A small helical binder has a mixed surface to cover on this DUF2059 domain-containing protein. The site is built from helices in which leucine, isoleucine, valine and alanine lie among acidic and basic side chains, so the binder must bury nonpolar surface while accommodating the charges around it. All structures and binding effects described here come from prediction, and none has been measured.

Target sequence: MIRTLAKPLAVLGVLVALSSGAAAQEFAKDHIASARAAIEASRVSEGFDNILLMVAQQTKGLFQRSNPALMPTIEEVTNKVAIDMAARRVDLDKEIQRIWASKFSKAELDEIAKFYNSAVGKKLANETQAMVAASAQFVVKWQQQLSQDMVAKVREEMKARGHAL

Starting binder, 64 residues: SSPLREAVMAILEAGKAFVNPSVYSKLKKAIEKTLDIIEEDPDDEDAKDLLDYYLQIFDSFKNQ

Here is the predicted structure of the unmutated complex.
């Protein structure tokens, strides 16, 4: 039993052992390539594409509010600094790939990529952001109604116990 | 120059008029450096991803 599992794991185990025992989370290049493919197919990292420019806008606002006479200069400098920092996206992508490689074997990542490249998988990847956003809007309304009703019911029960809240 | 470089430079030239000149100059230099890396090592997937990202940033600045 253990010898049978060890034999298939020994063939993949060179890669699995590298992925599970690596300090600084070193993974085989093909394991990382499979993680990259799965991340791309699922489209999960596309939500990060605008973070650089969003941070640039926040940074402009911080300095422009305190220095309104310098608004054009702050805008130019901030845009140039943001462009200089854009290459840091490579570091983010590498870390996301390492996170996925730490959670899934190469074979599992290949299965994930295959799923998201299927017709229903592509539809799921394409629709997930809209479904999450619509769900979040309803959750806000649900939470507000829950809060209003809970406050009213707590007041009723406290009044029934002789406390006017 | 490579066909990739020619295609990318054509994209930049077509959009140049819609981007602040200092932003354009900075982005063009970054893109040219990234193209140099890709041409030296065509298997550098990080450099290819970075090129795509710079082109997305360029497109975002065309709308400002």
């Amino acid at each position: 039993m253990i010898r049978t599992l060890a034999k298939p794991l020994a063939v993949l185990g060179v890669l699995v052992a590298l992925s599970s025992g690596a300090a600084a989370q070193e993974f085989a290049k093909d394991h990382i390539a499979s993680a990259r493919a799965a991340i791309e197919a699922s489209r999960v990292s596309e939500g990060f594409d605008n973070i650089l420019l969003m941070v640039a806008q926040q940074t402009k606002g911080l300095f422009q509010r305190s220095n309104p006479a310098l608004m054009p200069t702050i805008e130019e400098v901030t845009n140039k600094v943001a462009i200089d920092m854009a290459a840091r996206r490579v570091d983010l992508d590498k870390e996301i790939q390492r996170i996925w490689a730490s959670k899934f074997s190469k074979a599992e990542l290949d299965e994930i990529a295959k799923f998201y490249n299927s017709a229903v998988g592509k539809k799921l990847a394409n629709e997930t952001q809209a479904m999450v956003a619509a769900s979040a809007q309803f959750v806000v309304k649900w939470q507000q109604q829950l809060s209003q009703d809970m406050v009213a019911k707590v007041r009723e029960e406290m009044k029934a116990r002789g406390h006017a809240l | 120059s490579s066909p990739l470089r020619e295609a990318v430079m054509a994209i930049l030239e077509a959009g140049k008029a819609f981007v602040n000149p200092s932003v354009y100059s900075k982005l063009k230099k970054a893109i040219e450096k990234t193209l140099d890396i890709i041409e030296e090592d065509p298997d550098d997937e990080d450099a290819k991803d970075l090129l795509d990202y710079y082109l997305q940033i360029f497109d975002s600045f065309k709308n400002q």

The starting design meets the target through its second and third helices. It serves as the current lead until a candidate outranks it, and each candidate is built on the lead and compared with it.

The first candidate, L50K, ranks far worse. In the lead, Leu50 on the binder's third helix rests against the target's Ala87 and Val90. With lysine there, no reliable complex is predicted, plausibly because this nonpolar patch offers nothing to offset the burial of a charge.

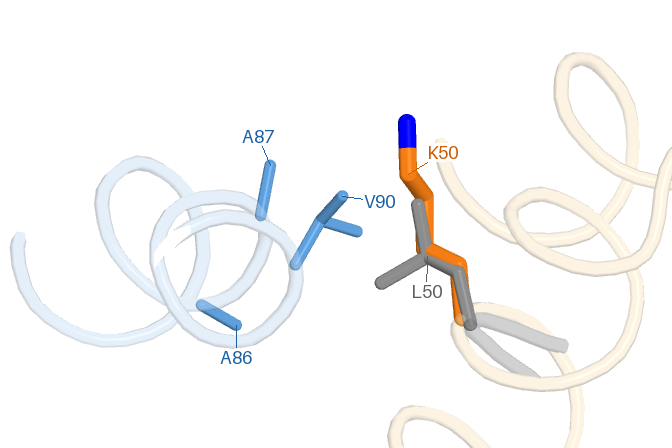
L50K beside target Ala86, Ala87 and Val90, with the old side chain in gray, the new one in orange and target residues in blue. The close-ups each come from a single predicted structure, whose polar contacts are dashed; some don't hold up in repeat predictions, and the text doesn't count them.

Y53K/Y54V also falls far below the lead, with no dependable docking. Binder Tyr53 lies against target Asp49 and Arg89 and hydrogen-bonds to the Asp49 backbone, while binder Tyr54 covers target Ala86. Lysine might be repelled by Arg89, and valine is short and less suited to a helix, but the two effects cannot be separated.

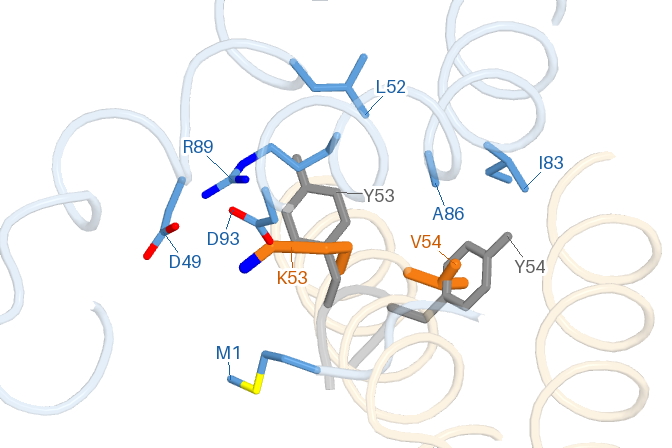
Y53K/Y54V near target Asp49, Ile83, Ala86 and Arg89.

With Y53E/S60L, the design ranks worse. Binder Glu53 touches target Ala86 and Arg89 but lacks the tyrosine's hydrogen bond to Asp49. Further along the third helix, Leu60 settles on target Leu53, which the serine only grazes. Contacts are both won and lost, and neither replacement alone can be blamed.

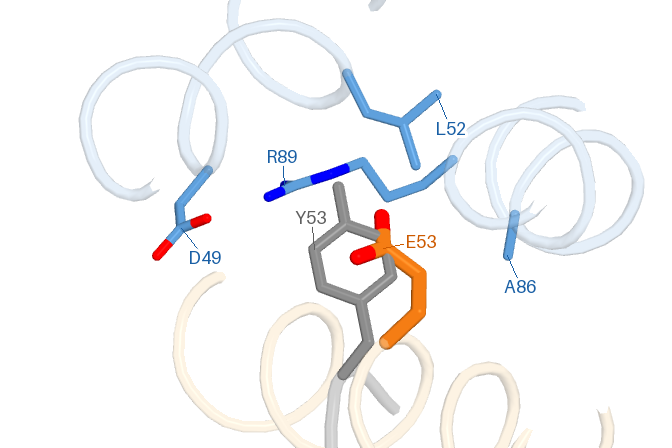
Y53E with target Asp49, Leu52, Ala86 and Arg89.

K26A leaves the ranking essentially unchanged. Lys26, on the binder's second helix, lies across target Lys80 and Ile83 and forms a salt bridge with Asp84. Alanine keeps only the Ile83 contact, while binder Tyr54 gains contact with that same isoleucine. The salt bridge appears dispensable here, and the lead retains its lysine.

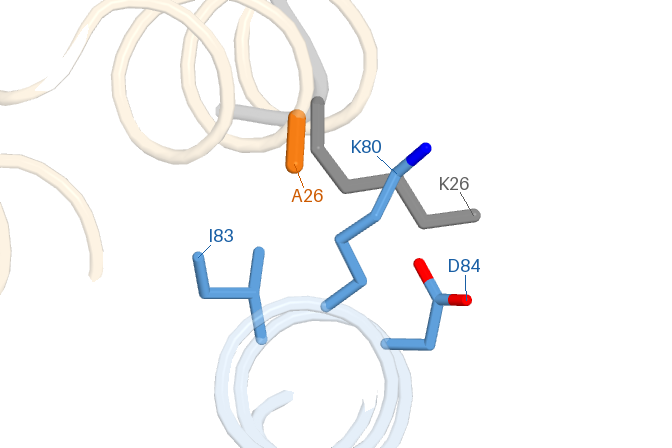
K26A facing target Lys80, Ile83 and Asp84.

E45V ranks level with the lead and is not kept. Glutamate and valine at this third-helix position both lean on target Arg36. The glutamate forms no salt bridge there, which may explain why its charge is not missed.

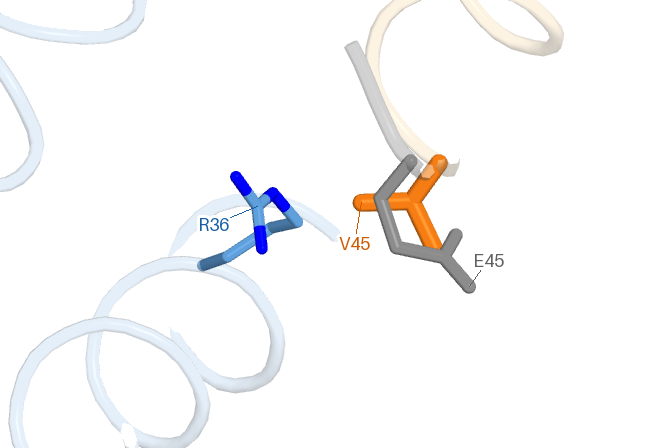
E45V next to target Arg36.

The pair Y53H/I57K ranks far worse, and its binding mode is uncertain. Histidine shortens the binder side chain that reaches target Asp49 and Arg89. Lysine replaces an isoleucine that just brushes target Leu52 and Ala86, bringing charge toward nonpolar surface. Either could be responsible.

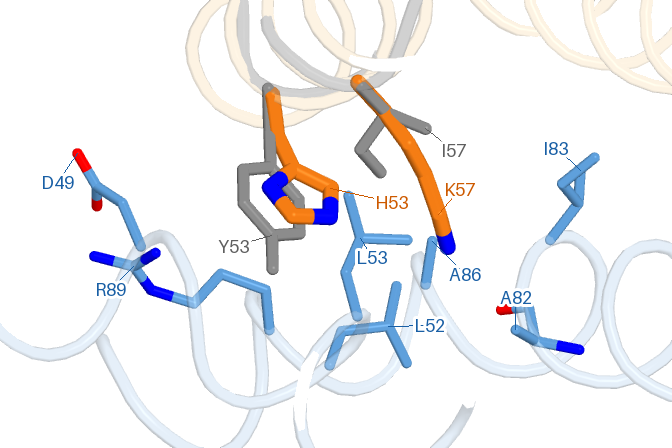
Y53H/I57K laid onto the earlier design's pose, near target Asp49, Leu52, Ala86 and Arg89.

S60Y ranks better and becomes the current lead. Where the binder's serine hardly reaches target Leu53, tyrosine packs against it and hydrogen-bonds to target Gln57. Binder Phe61 gives up its own contact with Leu53. A ring with a polar tip seems well matched to a leucine bordered by an amide.

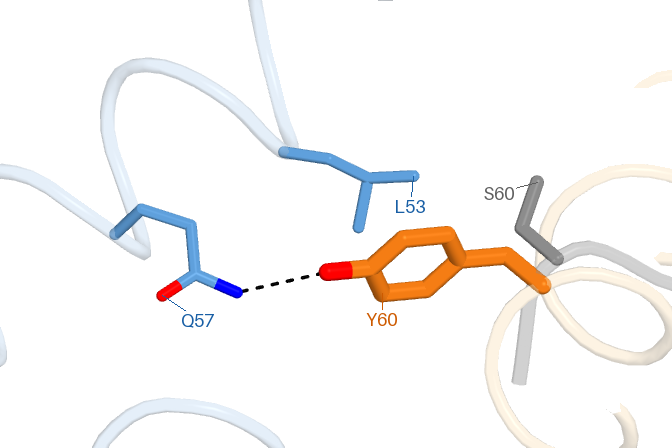
S60Y with target Leu53 and Gln57.

V23A/F61M drops far down the ranking, leaving no trustworthy pose. In the lead, binder Val23 and Phe61 approach target Asn79 from different helices, and Phe61 also covers Ile83. Shrinking one and making the other flexible may loosen this shared packing, though their individual roles are unresolved.

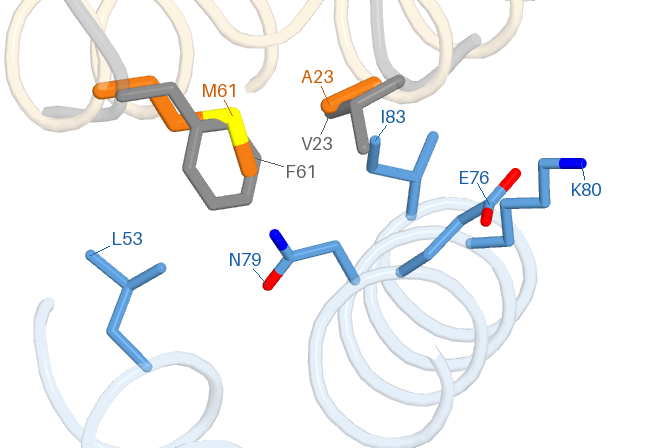
V23A/F61M near target Leu53, Asn79 and Ile83.

For Y60R, the ranking is about the same. Binder Arg60 still lies along target Leu53, and it hydrogen-bonds to Asn50 in place of Gln57. A long side chain with a polar end apparently does the same job as the ring. Tyr60 stays in the lead.

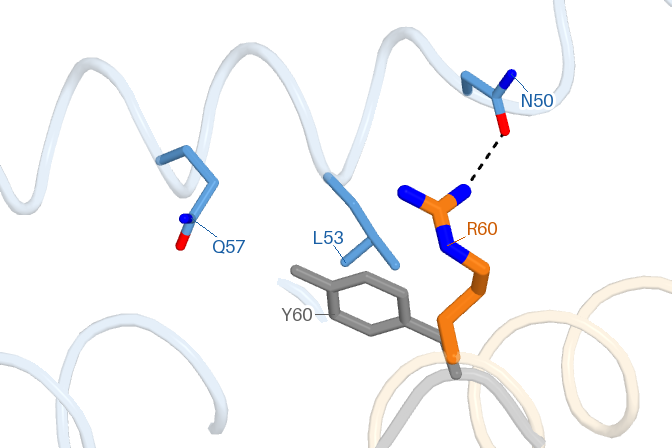
Y60R with target Asn50, Leu53 and Gln57.

K26P ranks worse. Proline keeps contact with target Lys80 and Ile83 but loses the Asp84 salt bridge. Since alanine loses that bridge at no evident cost, the likelier cause is proline's disturbance of the second helix. Consistent with this, binder Ser22 loses its hydrogen bond to target Glu76, although that also happens with alanine.

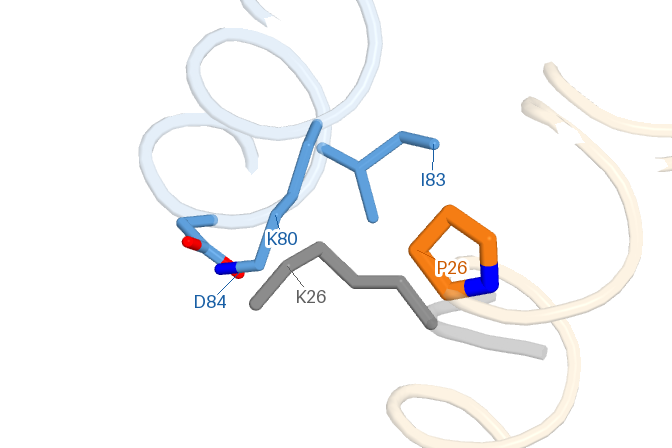
K26P facing target Lys80, Ile83 and Asp84.

L50Y ranks far below the lead and yields no credible complex. Binder Leu50 sits against target Ala87, whose small side chain lets the helices approach closely. Tyrosine may be too bulky or too polar for that space. Together with the lysine result, this suggests a need for a compact nonpolar residue.

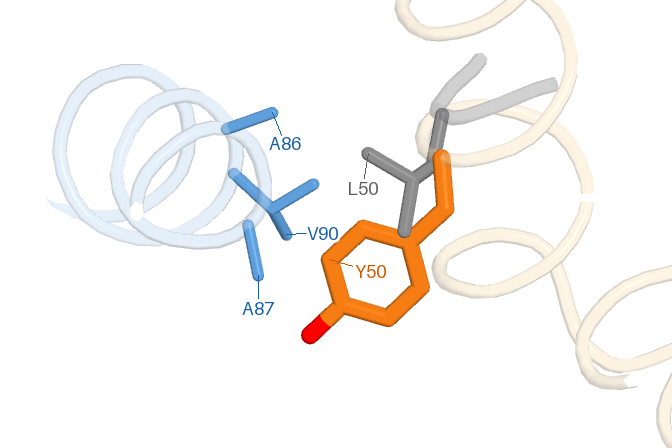
L50Y beside target Ala86, Ala87 and Val90.

The candidate carrying L27A ranks better and takes over as lead. Leu27 on the binder's second helix packs against target Ile83, whereas alanine scarcely reaches it. Elsewhere, binder Asn20 and Val23 gain contact with target Glu76, and binder Ile57 with target Leu53. Removing bulk may let the helices seat more favorably, since the local contact alone does not explain the gain.

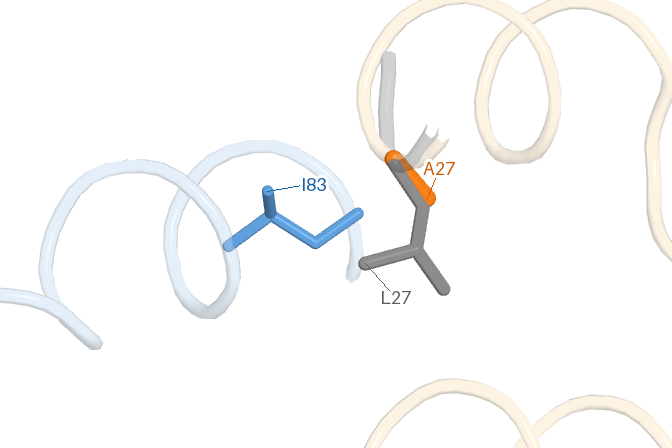
L27A next to target Ile83.

Q64M makes no appreciable difference to the ranking. The binder's terminal glutamine only skims target Gln57, Lys60, Glu75 and Asn79, while methionine rests on Glu75. Nonpolar contact with this polar rim seems to add little, and Gln64 remains.

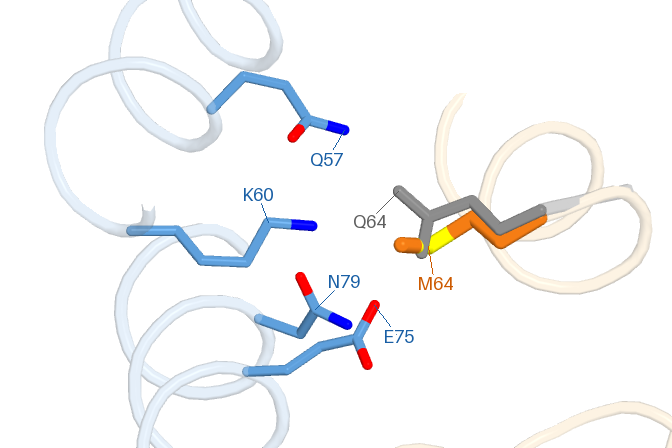
Q64M among target Gln57, Lys60, Glu75 and Asn79.

Y53E, now on its own, ranks better and is carried forward. Binder Glu53 gives up the tyrosine's contacts with target Asp49, keeps those with Leu52, Ala86 and Arg89, and adds a salt bridge to Arg89. Binder Leu50 also reaches target Ala86. Charge pairing is a plausible source of the gain. The earlier candidate with this replacement shows no such bridge, and it differs in having leucine at both 27 and 60, so the benefit may depend on the surroundings.

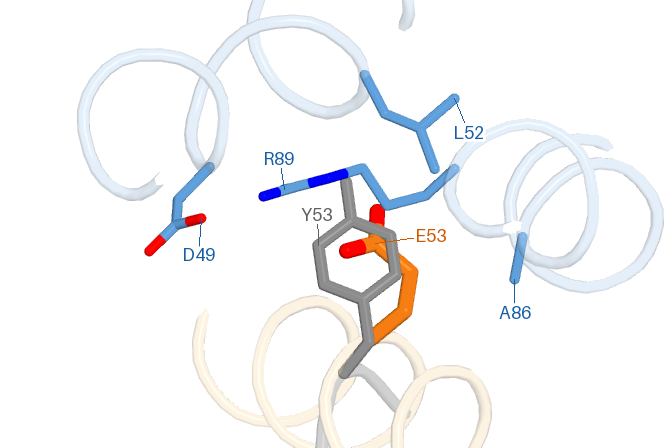
Y53E with target Asp49, Leu52, Ala86 and Arg89.

Q56Y/I57Q ranks better and becomes the current lead. Binder Gln56 touches only target Asp49, whereas Tyr56 extends across Asp49, Asn50 and Leu53. Binder Ile57 contacts target Leu52, Leu53 and Ala86; its glutamine replacement packs on Leu53 and Ala82 and hydrogen-bonds to the Ala82 backbone. Broader coverage and a satisfied amide may outweigh the loss of both the Glu53 salt bridge and the Tyr60 hydrogen bond on the binder. The credit belongs to the pair.

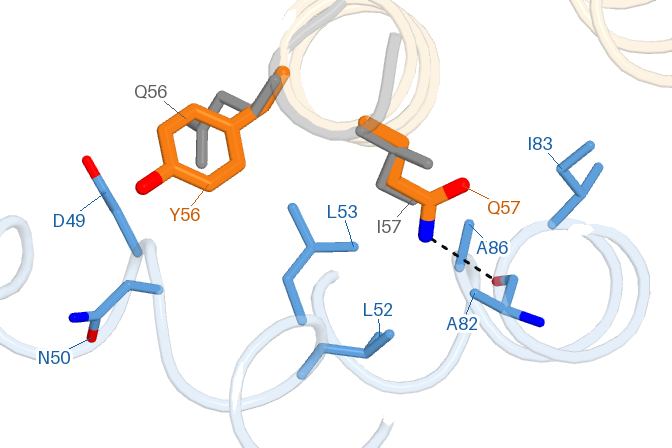
Q56Y/I57Q with target Asp49, Asn50, Leu53 and Ala82.

With Y54N/Q57V, the ranking is far worse and the pose cannot be assigned with confidence. Asparagine removes the binder ring covering target Ile83 and Ala86, and valine has no side-chain group to hydrogen-bond with the Ala82 backbone. Both candidates that replace Tyr54 fare badly, which hints at its importance, but each also carries another replacement.

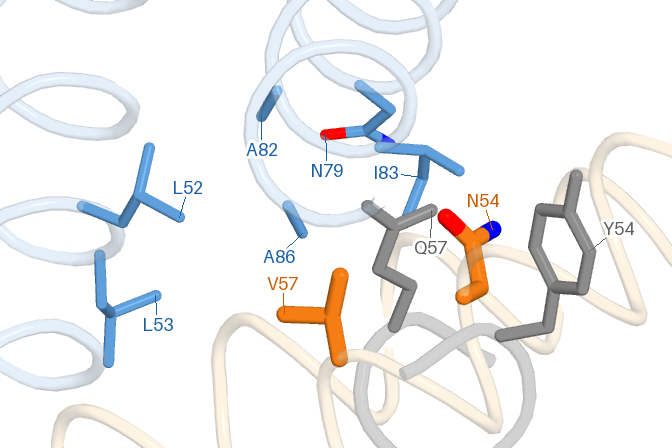
Y54N/Q57V near target Leu53, Ala82, Ile83 and Ala86.

The best design overall combines L27A/Y53E/Q56Y/I57Q/S60Y. It ranks far better than the start, and its interface is predicted with confidence.

Final sequence: SSPLREAVMAILEAGKAFVNPSVYSKAKKAIEKTLDIIEEDPDDEDAKDLLDEYLYQFDYFKNQ

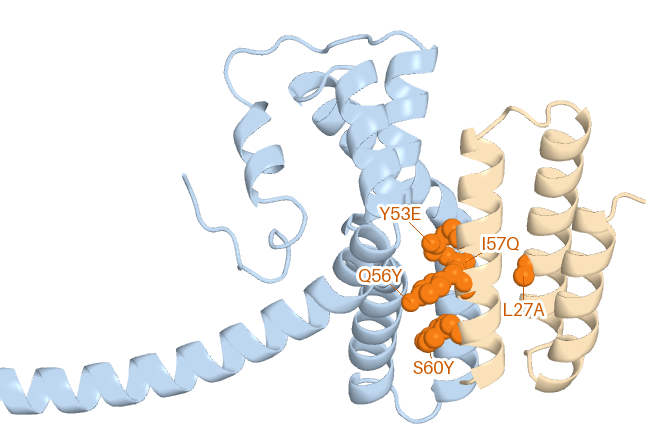
The final complex, with the target in pale blue, the binder in pale orange and side chains that differ from the start as orange spheres.

For this target, the predictions favor a compact nonpolar residue at binder position 50, with leucine against target Ala86, Ala87 and Val90. Binder Tyr54 and Phe61 cover target Ile83 and, with Val23, are worth preserving, although the evidence comes from paired replacements. Around target Leu53, the favored side chains combine packing surface with a polar end: tyrosine or arginine at binder position 60, and Tyr56 together with Gln57. Alanine is preferred to leucine at binder position 27, and glutamate can suit position 53, facing target Arg89.

At the edges of the final model, binder Asp46 and Asp49 pair with target Arg36, Asp46 also pairs with Lys94, and binder Ser22 hydrogen-bonds to target Glu76 and Lys80, though these binder residues are untested. Binder positions 45 and 64 tolerate the nonpolar replacements tried, and position 26 tolerates alanine. The predictions argue against lysine or tyrosine at 50, proline at 26, and the paired replacements that remove the ring at 54 or 61 or put lysine at 53 or 57.